Swaps in a nanobody designed against a thymidylate kinase-like protein

The target was a thymidylate kinase-like domain-containing protein from Bacillaceae.

Target sequence: MEMIILEGNECCFKSTVASKLNEKLDYPIIKGSSFELAQCNNEELYKHFIEFAKNKNVIMDRFIYSNQVYATLYKDYAILTDTQRKSIEEMVFDKAKVYYLYAPDEVIKKRIKSRGDEYVELDMVSKISEMYEQVMFQSGLKLRMLDTNEMTSDEIVEVILADI

Starting nanobody, numbered sequentially along the chain: QVQLQESGGGLVQAGGSLRLSCTVSGRLSDTSALGWFRQAAGKGREFVAAMEWYYGSAYHTDSVKGRFTISKDSAKNTMYLQMNSLKPEDTAVYYCAHRDSLWNLGNIEGYDNWGQGTQVTVSS

All structures and binding effects described here were computed, and none was measured.

Trial 1 made two swaps in the binder's CDR2, Y55R and A58T. Y55 had only grazed target R144, and A58 had formed a backbone hydrogen bond to target Y102. Predicted binding was stronger, and the variant became the running best. R55 lay against target M151 and V159, while T58 kept the bond to Y102 and added hydrogen bonds to target E150. Arginine's long aliphatic stem and threonine's hydroxyl could each have helped.

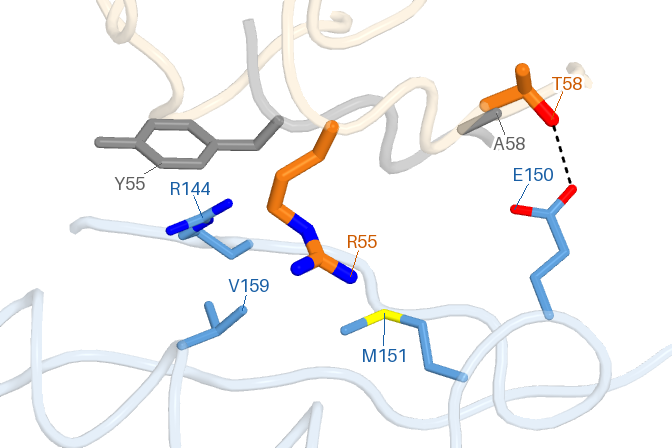
A58T and Y55R near target R144, E150, M151 and V159, with old side chains gray, new ones orange and target residues blue. In every panel, a dashed line is a polar contact in that particular model; the discussion ignores those that don't recur across predictions.

Trial 2 introduced N107Q in CDR3, where the asparagine had no lasting contact with the target. The result was a better predicted binder and was carried forward. Q107 hydrogen-bonded to the backbone of target F137 and S139, and binder Y59 gained a hydrogen bond to target E133. The extra methylene probably let the amide reach backbone groups where a target helix gives way to a loop.

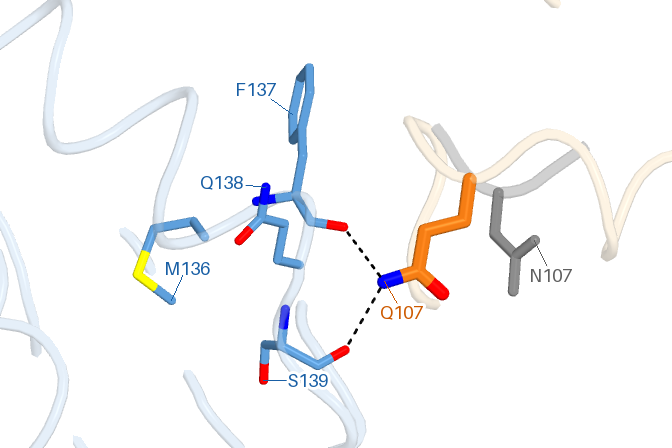
N107Q beside target M136, F137, Q138 and S139.

Trial 3 combined the reversions R55Y and T58A with Q107I. R55 had rested on target V159, T58 had bonded to target Y102 and E150, and Q107 to the target backbone. This variant was expected to be a weaker binder than the running best. Y55 and I107 made only glancing contacts, A58 kept just the Y102 bond, and Y59 lost its bond to target E133. Alanine and isoleucine side chains cannot form hydrogen bonds, which likely contributed.

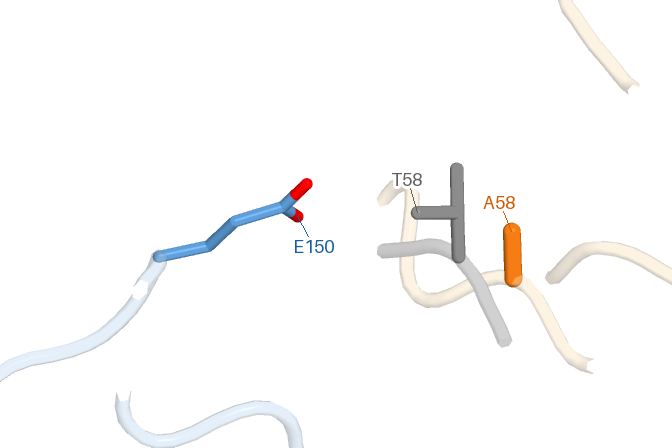
T58A next to target E150.

In trial 4, E52N replaced the CDR2 glutamate that formed a salt bridge with target R144. Predicted binding was far weaker. The variant could not be placed reliably on the target, suggesting that a shorter, neutral amide was no substitute for the carboxylate.

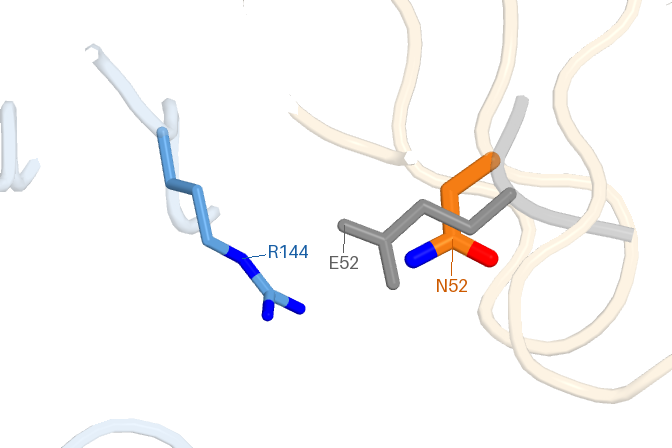
E52N with target R144.

Trial 5 paired D100G and S101N at CDR3 positions that had no steady hold on the target. It gave a poorer predicted binder. The new residues also stayed clear, but hydrogen bonds from binder T58 to target E150 and binder T61 to target E133 disappeared. Any effect was presumably indirect, perhaps through the shape of the loop.

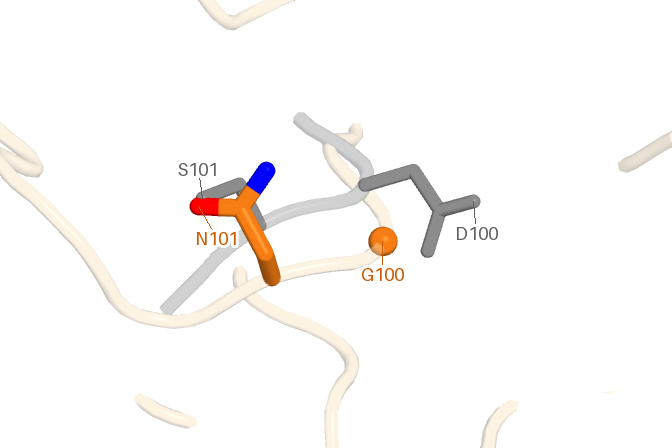
D100G and S101N, with no target residue near enough to draw.

Trial 6 tested E52D, shortening the salt-bridge partner of target R144 while preserving its charge. The variant was expected to be a much weaker binder. D52 still paired with R144, but binder Q107 lost its bond to the backbone of target F137. Charge alone was evidently insufficient, and making the bridge with a shorter side chain may have pulled the binder out of position.

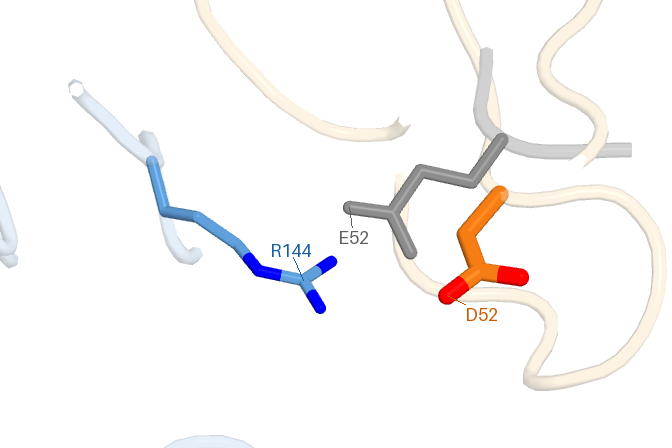
E52D with target R144.

Trial 7 combined D100G with E109D, both at CDR3 residues without persistent target contacts. Predicted binding was essentially unchanged, and the running best was retained. Neither new residue engaged the target. The apparent tolerance of G100 pointed toward S101N as the liability in trial 5.

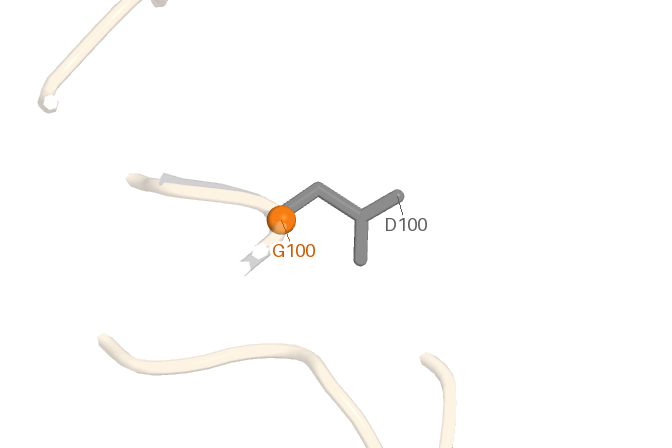
D100G, with no target residue close enough to show.

Trial 8 made L34M in CDR1 and D100G and L105I in CDR3. Of the old residues, only L105 had met the target, lightly brushing M145. The variant was expected to be a stronger binder and became the running best with all three swaps. I105 packed against target M145 and binder Q107 settled onto target F137, while M34 and G100 made no regular contact. Isoleucine's branching may have suited this hydrophobic patch, although its contribution was not isolated.

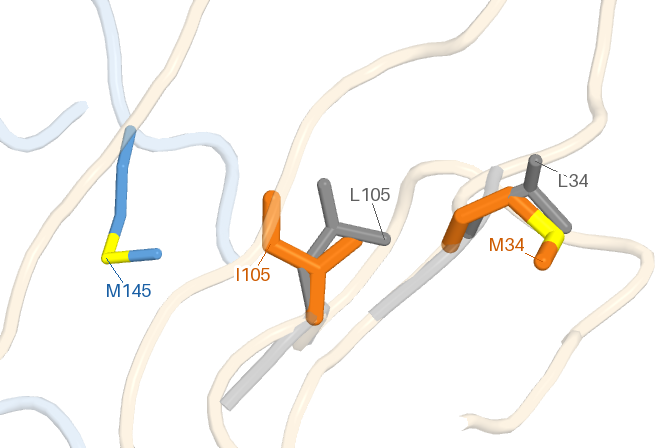
L105I and L34M, with target M145.

Trial 9 changed CDR3 through W103F, I105Q and G106W. W103 had lain against target K97, Y99, K142, L143, R144 and D163, I105 against M145, and G106 had skimmed F137 and M145. This was a far poorer predicted binder. F103 no longer reached Y99, and Q105 left M145. W106 packed on target F137, L143 and M145 and bonded to the F137 backbone, and R55 gained contact with target V159, but Q107 lost its hold on F137 and S139. The bulky W106 may have displaced Q107, compounding the lost packing at 103 and 105.

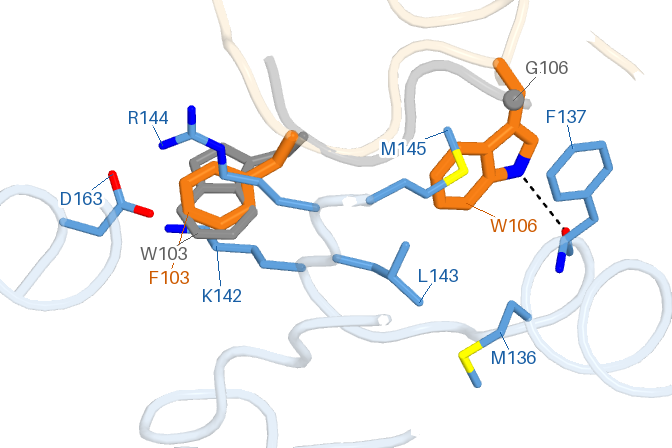
W103F and G106W among target M136, F137, K142, L143, R144, M145 and D163.

Trial 10 brought together D30S in CDR1, W53S in CDR2 and I108P in CDR3, none of which replaced a consistent contact. Predicted binding was much weaker. No trustworthy binding arrangement emerged, and the earlier contacts did not explain why. Removing a large aromatic ring or constraining the backbone with proline could have disturbed the binder's loops.

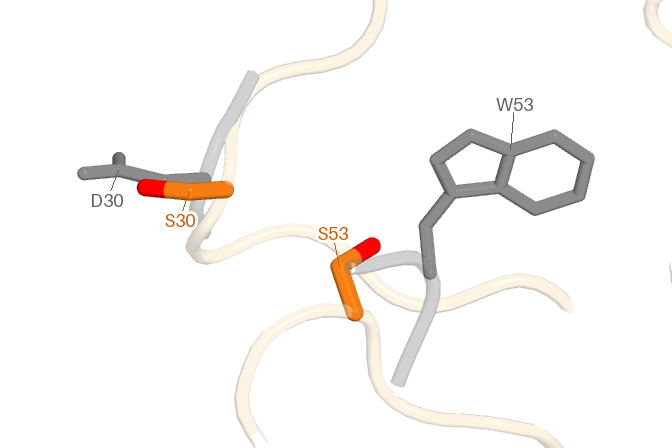
D30S and W53S laid onto the earlier design's pose, with no target residue close enough to draw.

Trial 11 made L102Q, N104I and I105V in CDR3. Binder L102 had packed against target R144 and I105 against M145, while N104 had hydrogen-bonded to the backbone of target L141 and L143. The variant was expected to be a far weaker binder. Its position on the target was uncertain. Losing the N104 amide at the edge of a target strand was a plausible cause, as was poorer hydrophobic packing on either side.

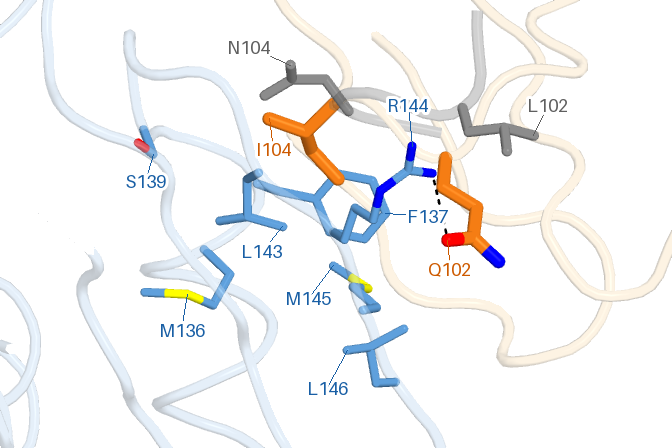
N104I and L102Q near target M136, F137, S139, L143, R144, M145 and L146.

Trial 12 paired Y54K in CDR2 with S101N, at positions that had not steadily touched the target. Predicted binding was weaker. Neither new residue made contact, but T58 lost its bond to target E150, and Y59 let go of target Y100 and E133. Y59 instead bonded to the target M145 backbone, and binder K65 formed a salt bridge with E133. This rearrangement suggested an indirect effect, with S101N again a suspect.

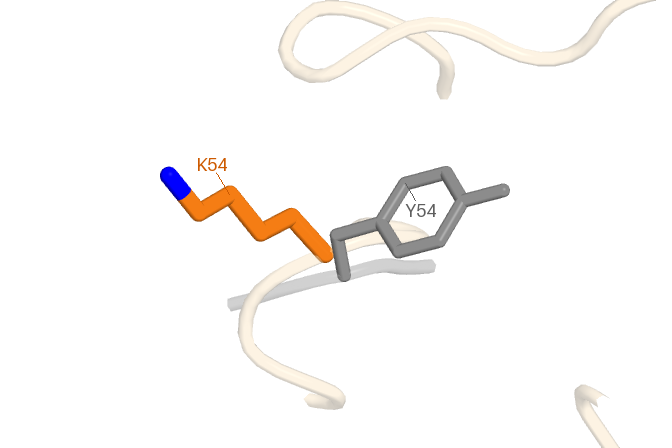
Y54K, with no target residue near enough to appear.

Trial 13 combined E52A, S57F and I105S. E52 had paired with target R144 and I105 had packed on M145, while S57 in CDR2 had sat loosely by target Y102, M145, L146, D147 and E150. A much poorer predicted binder resulted. No dependable complex was obtained. Given the single swaps at 52, losing the glutamate might have sufficed, though crowding by F57 and lost packing at 105 could have added to it.

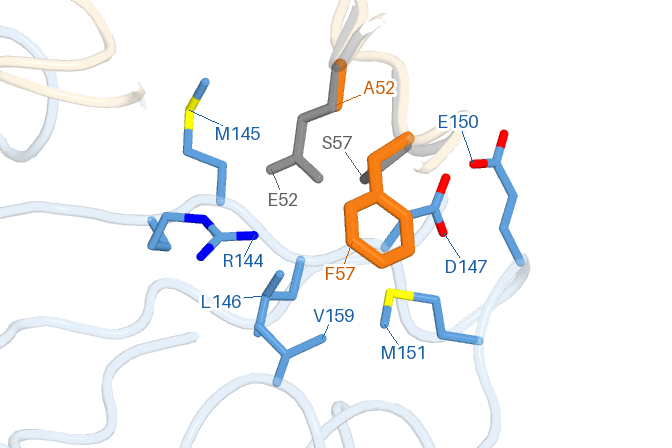
S57F and E52A laid onto the earlier design's pose, near target R144, M145, L146, D147, E150, M151 and V159.

Trial 14 tested W53S with S101N, again replacing residues with no stable target contact. The variant was expected to be a weaker binder. Both new residues remained off the target, yet T58 lost its bond to target E150 and W103 its packing on target Y99. Every variant carrying S101N had fared worse, hinting that serine supported the loop, but that swap was never tested alone.

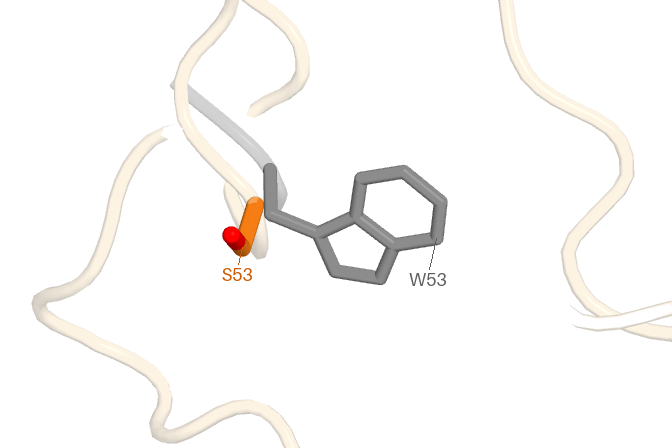
W53S, with no target residue close enough to draw.

Trial 15 paired W53S with I108P, at positions likewise lacking firm contacts. Predicted binding was far weaker. Neither S53 nor P108 engaged the target, while T58 lost its bond to target E150 and Y59 its packing on target Y100. The drop was larger than when W53S accompanied S101N, suggesting that proline distorted CDR3, alone or together with the loss of tryptophan.

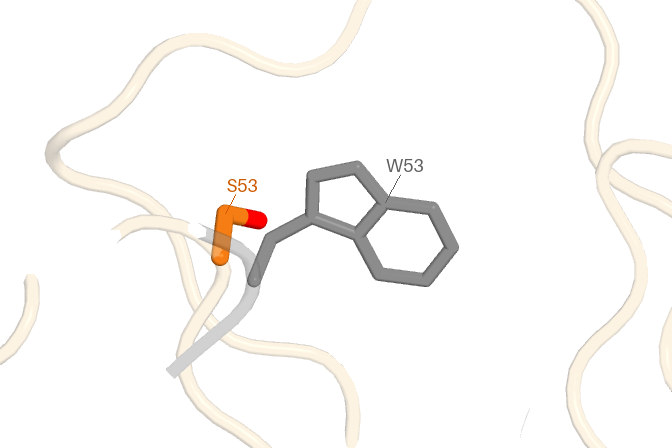
W53S, shown without target residues because none lay nearby.

Trial 16 made Y59F, L102M and N104D. Y59 had packed on target Y100, Y102, E133, F137 and M145 and bonded to E133. Binder L102 had rested on target R144, and N104 had bonded to the L141 and L143 backbone. This gave a far poorer predicted binder. M102 kept its contact, but F59 lost Y100, Y102 and the E133 bond, and D104 lost its L141 bond and L143 packing. T58 and Q107 also lost contacts, although K65 gained a salt bridge with target E133. Removing the tyrosine hydroxyl and the asparagine amide, both hydrogen-bond donors, probably loosened the interface.

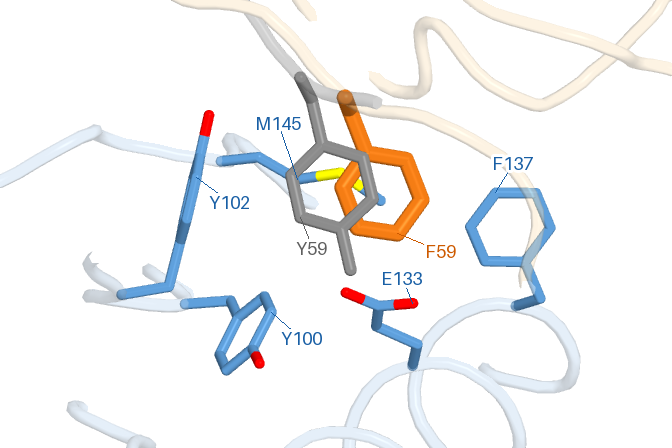
Y59F among target Y100, Y102, E133, F137 and M145.

Trial 17 combined Y54K and E109D, neither of which replaced a sustained contact. The variant was expected to bind about as well as the running best and was not adopted. The new residues stayed off the target, while T58 lost its bond to target E150 and Y59 its packing on target Y100. Those losses alone therefore seemed unlikely to explain the declines in trials 12, 14 and 15.

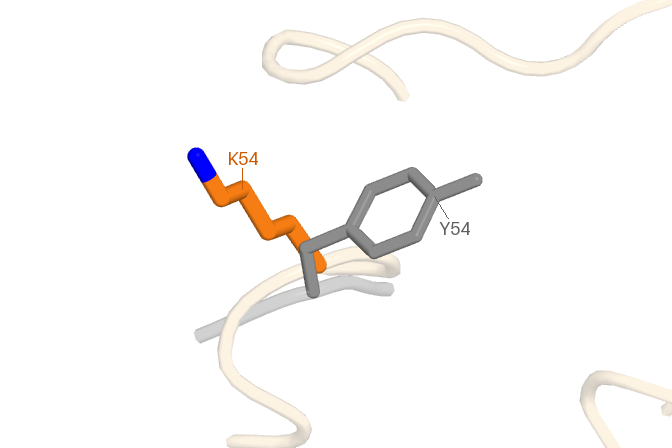
Y54K, with no target residue within drawing range.

Trial 18 introduced E52S, Y59S and G106F. E52 had paired with target R144, Y59 had covered the patch around target Y102 and F137, and G106 had lightly met F137 and M145. Predicted binding was much weaker. The variant found no reliable placement, plausibly because it gave up the salt bridge and a broad aromatic contact while adding bulk in a tight space.

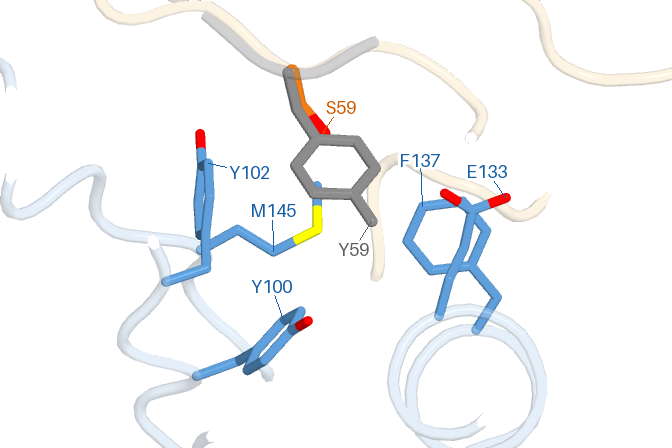
Y59S laid onto the earlier design's pose, with target Y100, Y102, E133, F137 and M145.

The best design overall came from trial 8 and carried L34M, Y55R, A58T, D100G, L105I and N107Q. It was a far better predicted binder than the starting nanobody, with a confidently modelled interface.

Final sequence: QVQLQESGGGLVQAGGSLRLSCTVSGRLSDTSAMGWFRQAAGKGREFVAAMEWYRGSTYHTDSVKGRFTISKDSAKNTMYLQMNSLKPEDTAVYYCAHRGSLWNIGQIEGYDNWGQGTQVTVSS

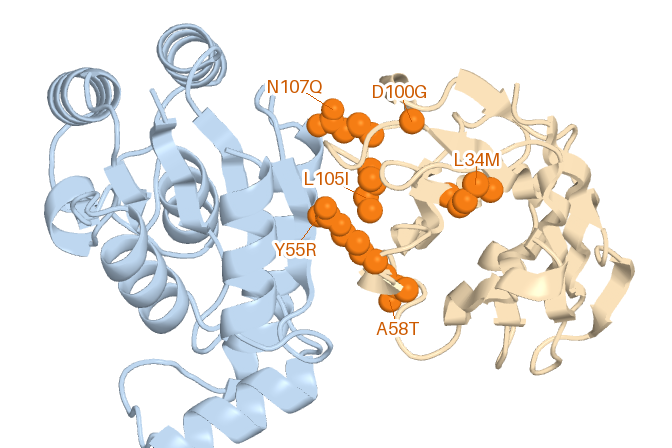
The final complex, with the target pale blue, the binder pale orange and side chains that differ from the start as orange spheres.

Against this target, the predictions favored a binder that gripped the strand from L143 to M145 and the neighboring helix bearing E133 and F137. Single swaps gave the clearest evidence, supporting glutamate at binder position 52 to pair with target R144 and glutamine at 107 to reach the backbone of F137 and S139. Combined swaps suggested keeping tyrosine at 59 for packing and hydrogen bonding, tryptophan at 103 for broad coverage, an asparagine amide at 104 for the target backbone, and hydrophobic side chains at 102 and 105 against R144 and M145. R55 and T58 were favored as a pair, although R55 ended near the like charge of target R144. The predictions weighed against shortening or neutralizing E52 and, less certainly, against bulky residues at 106, proline at 108, asparagine at 101 and serine at 53, even though the last three positions lay off the interface.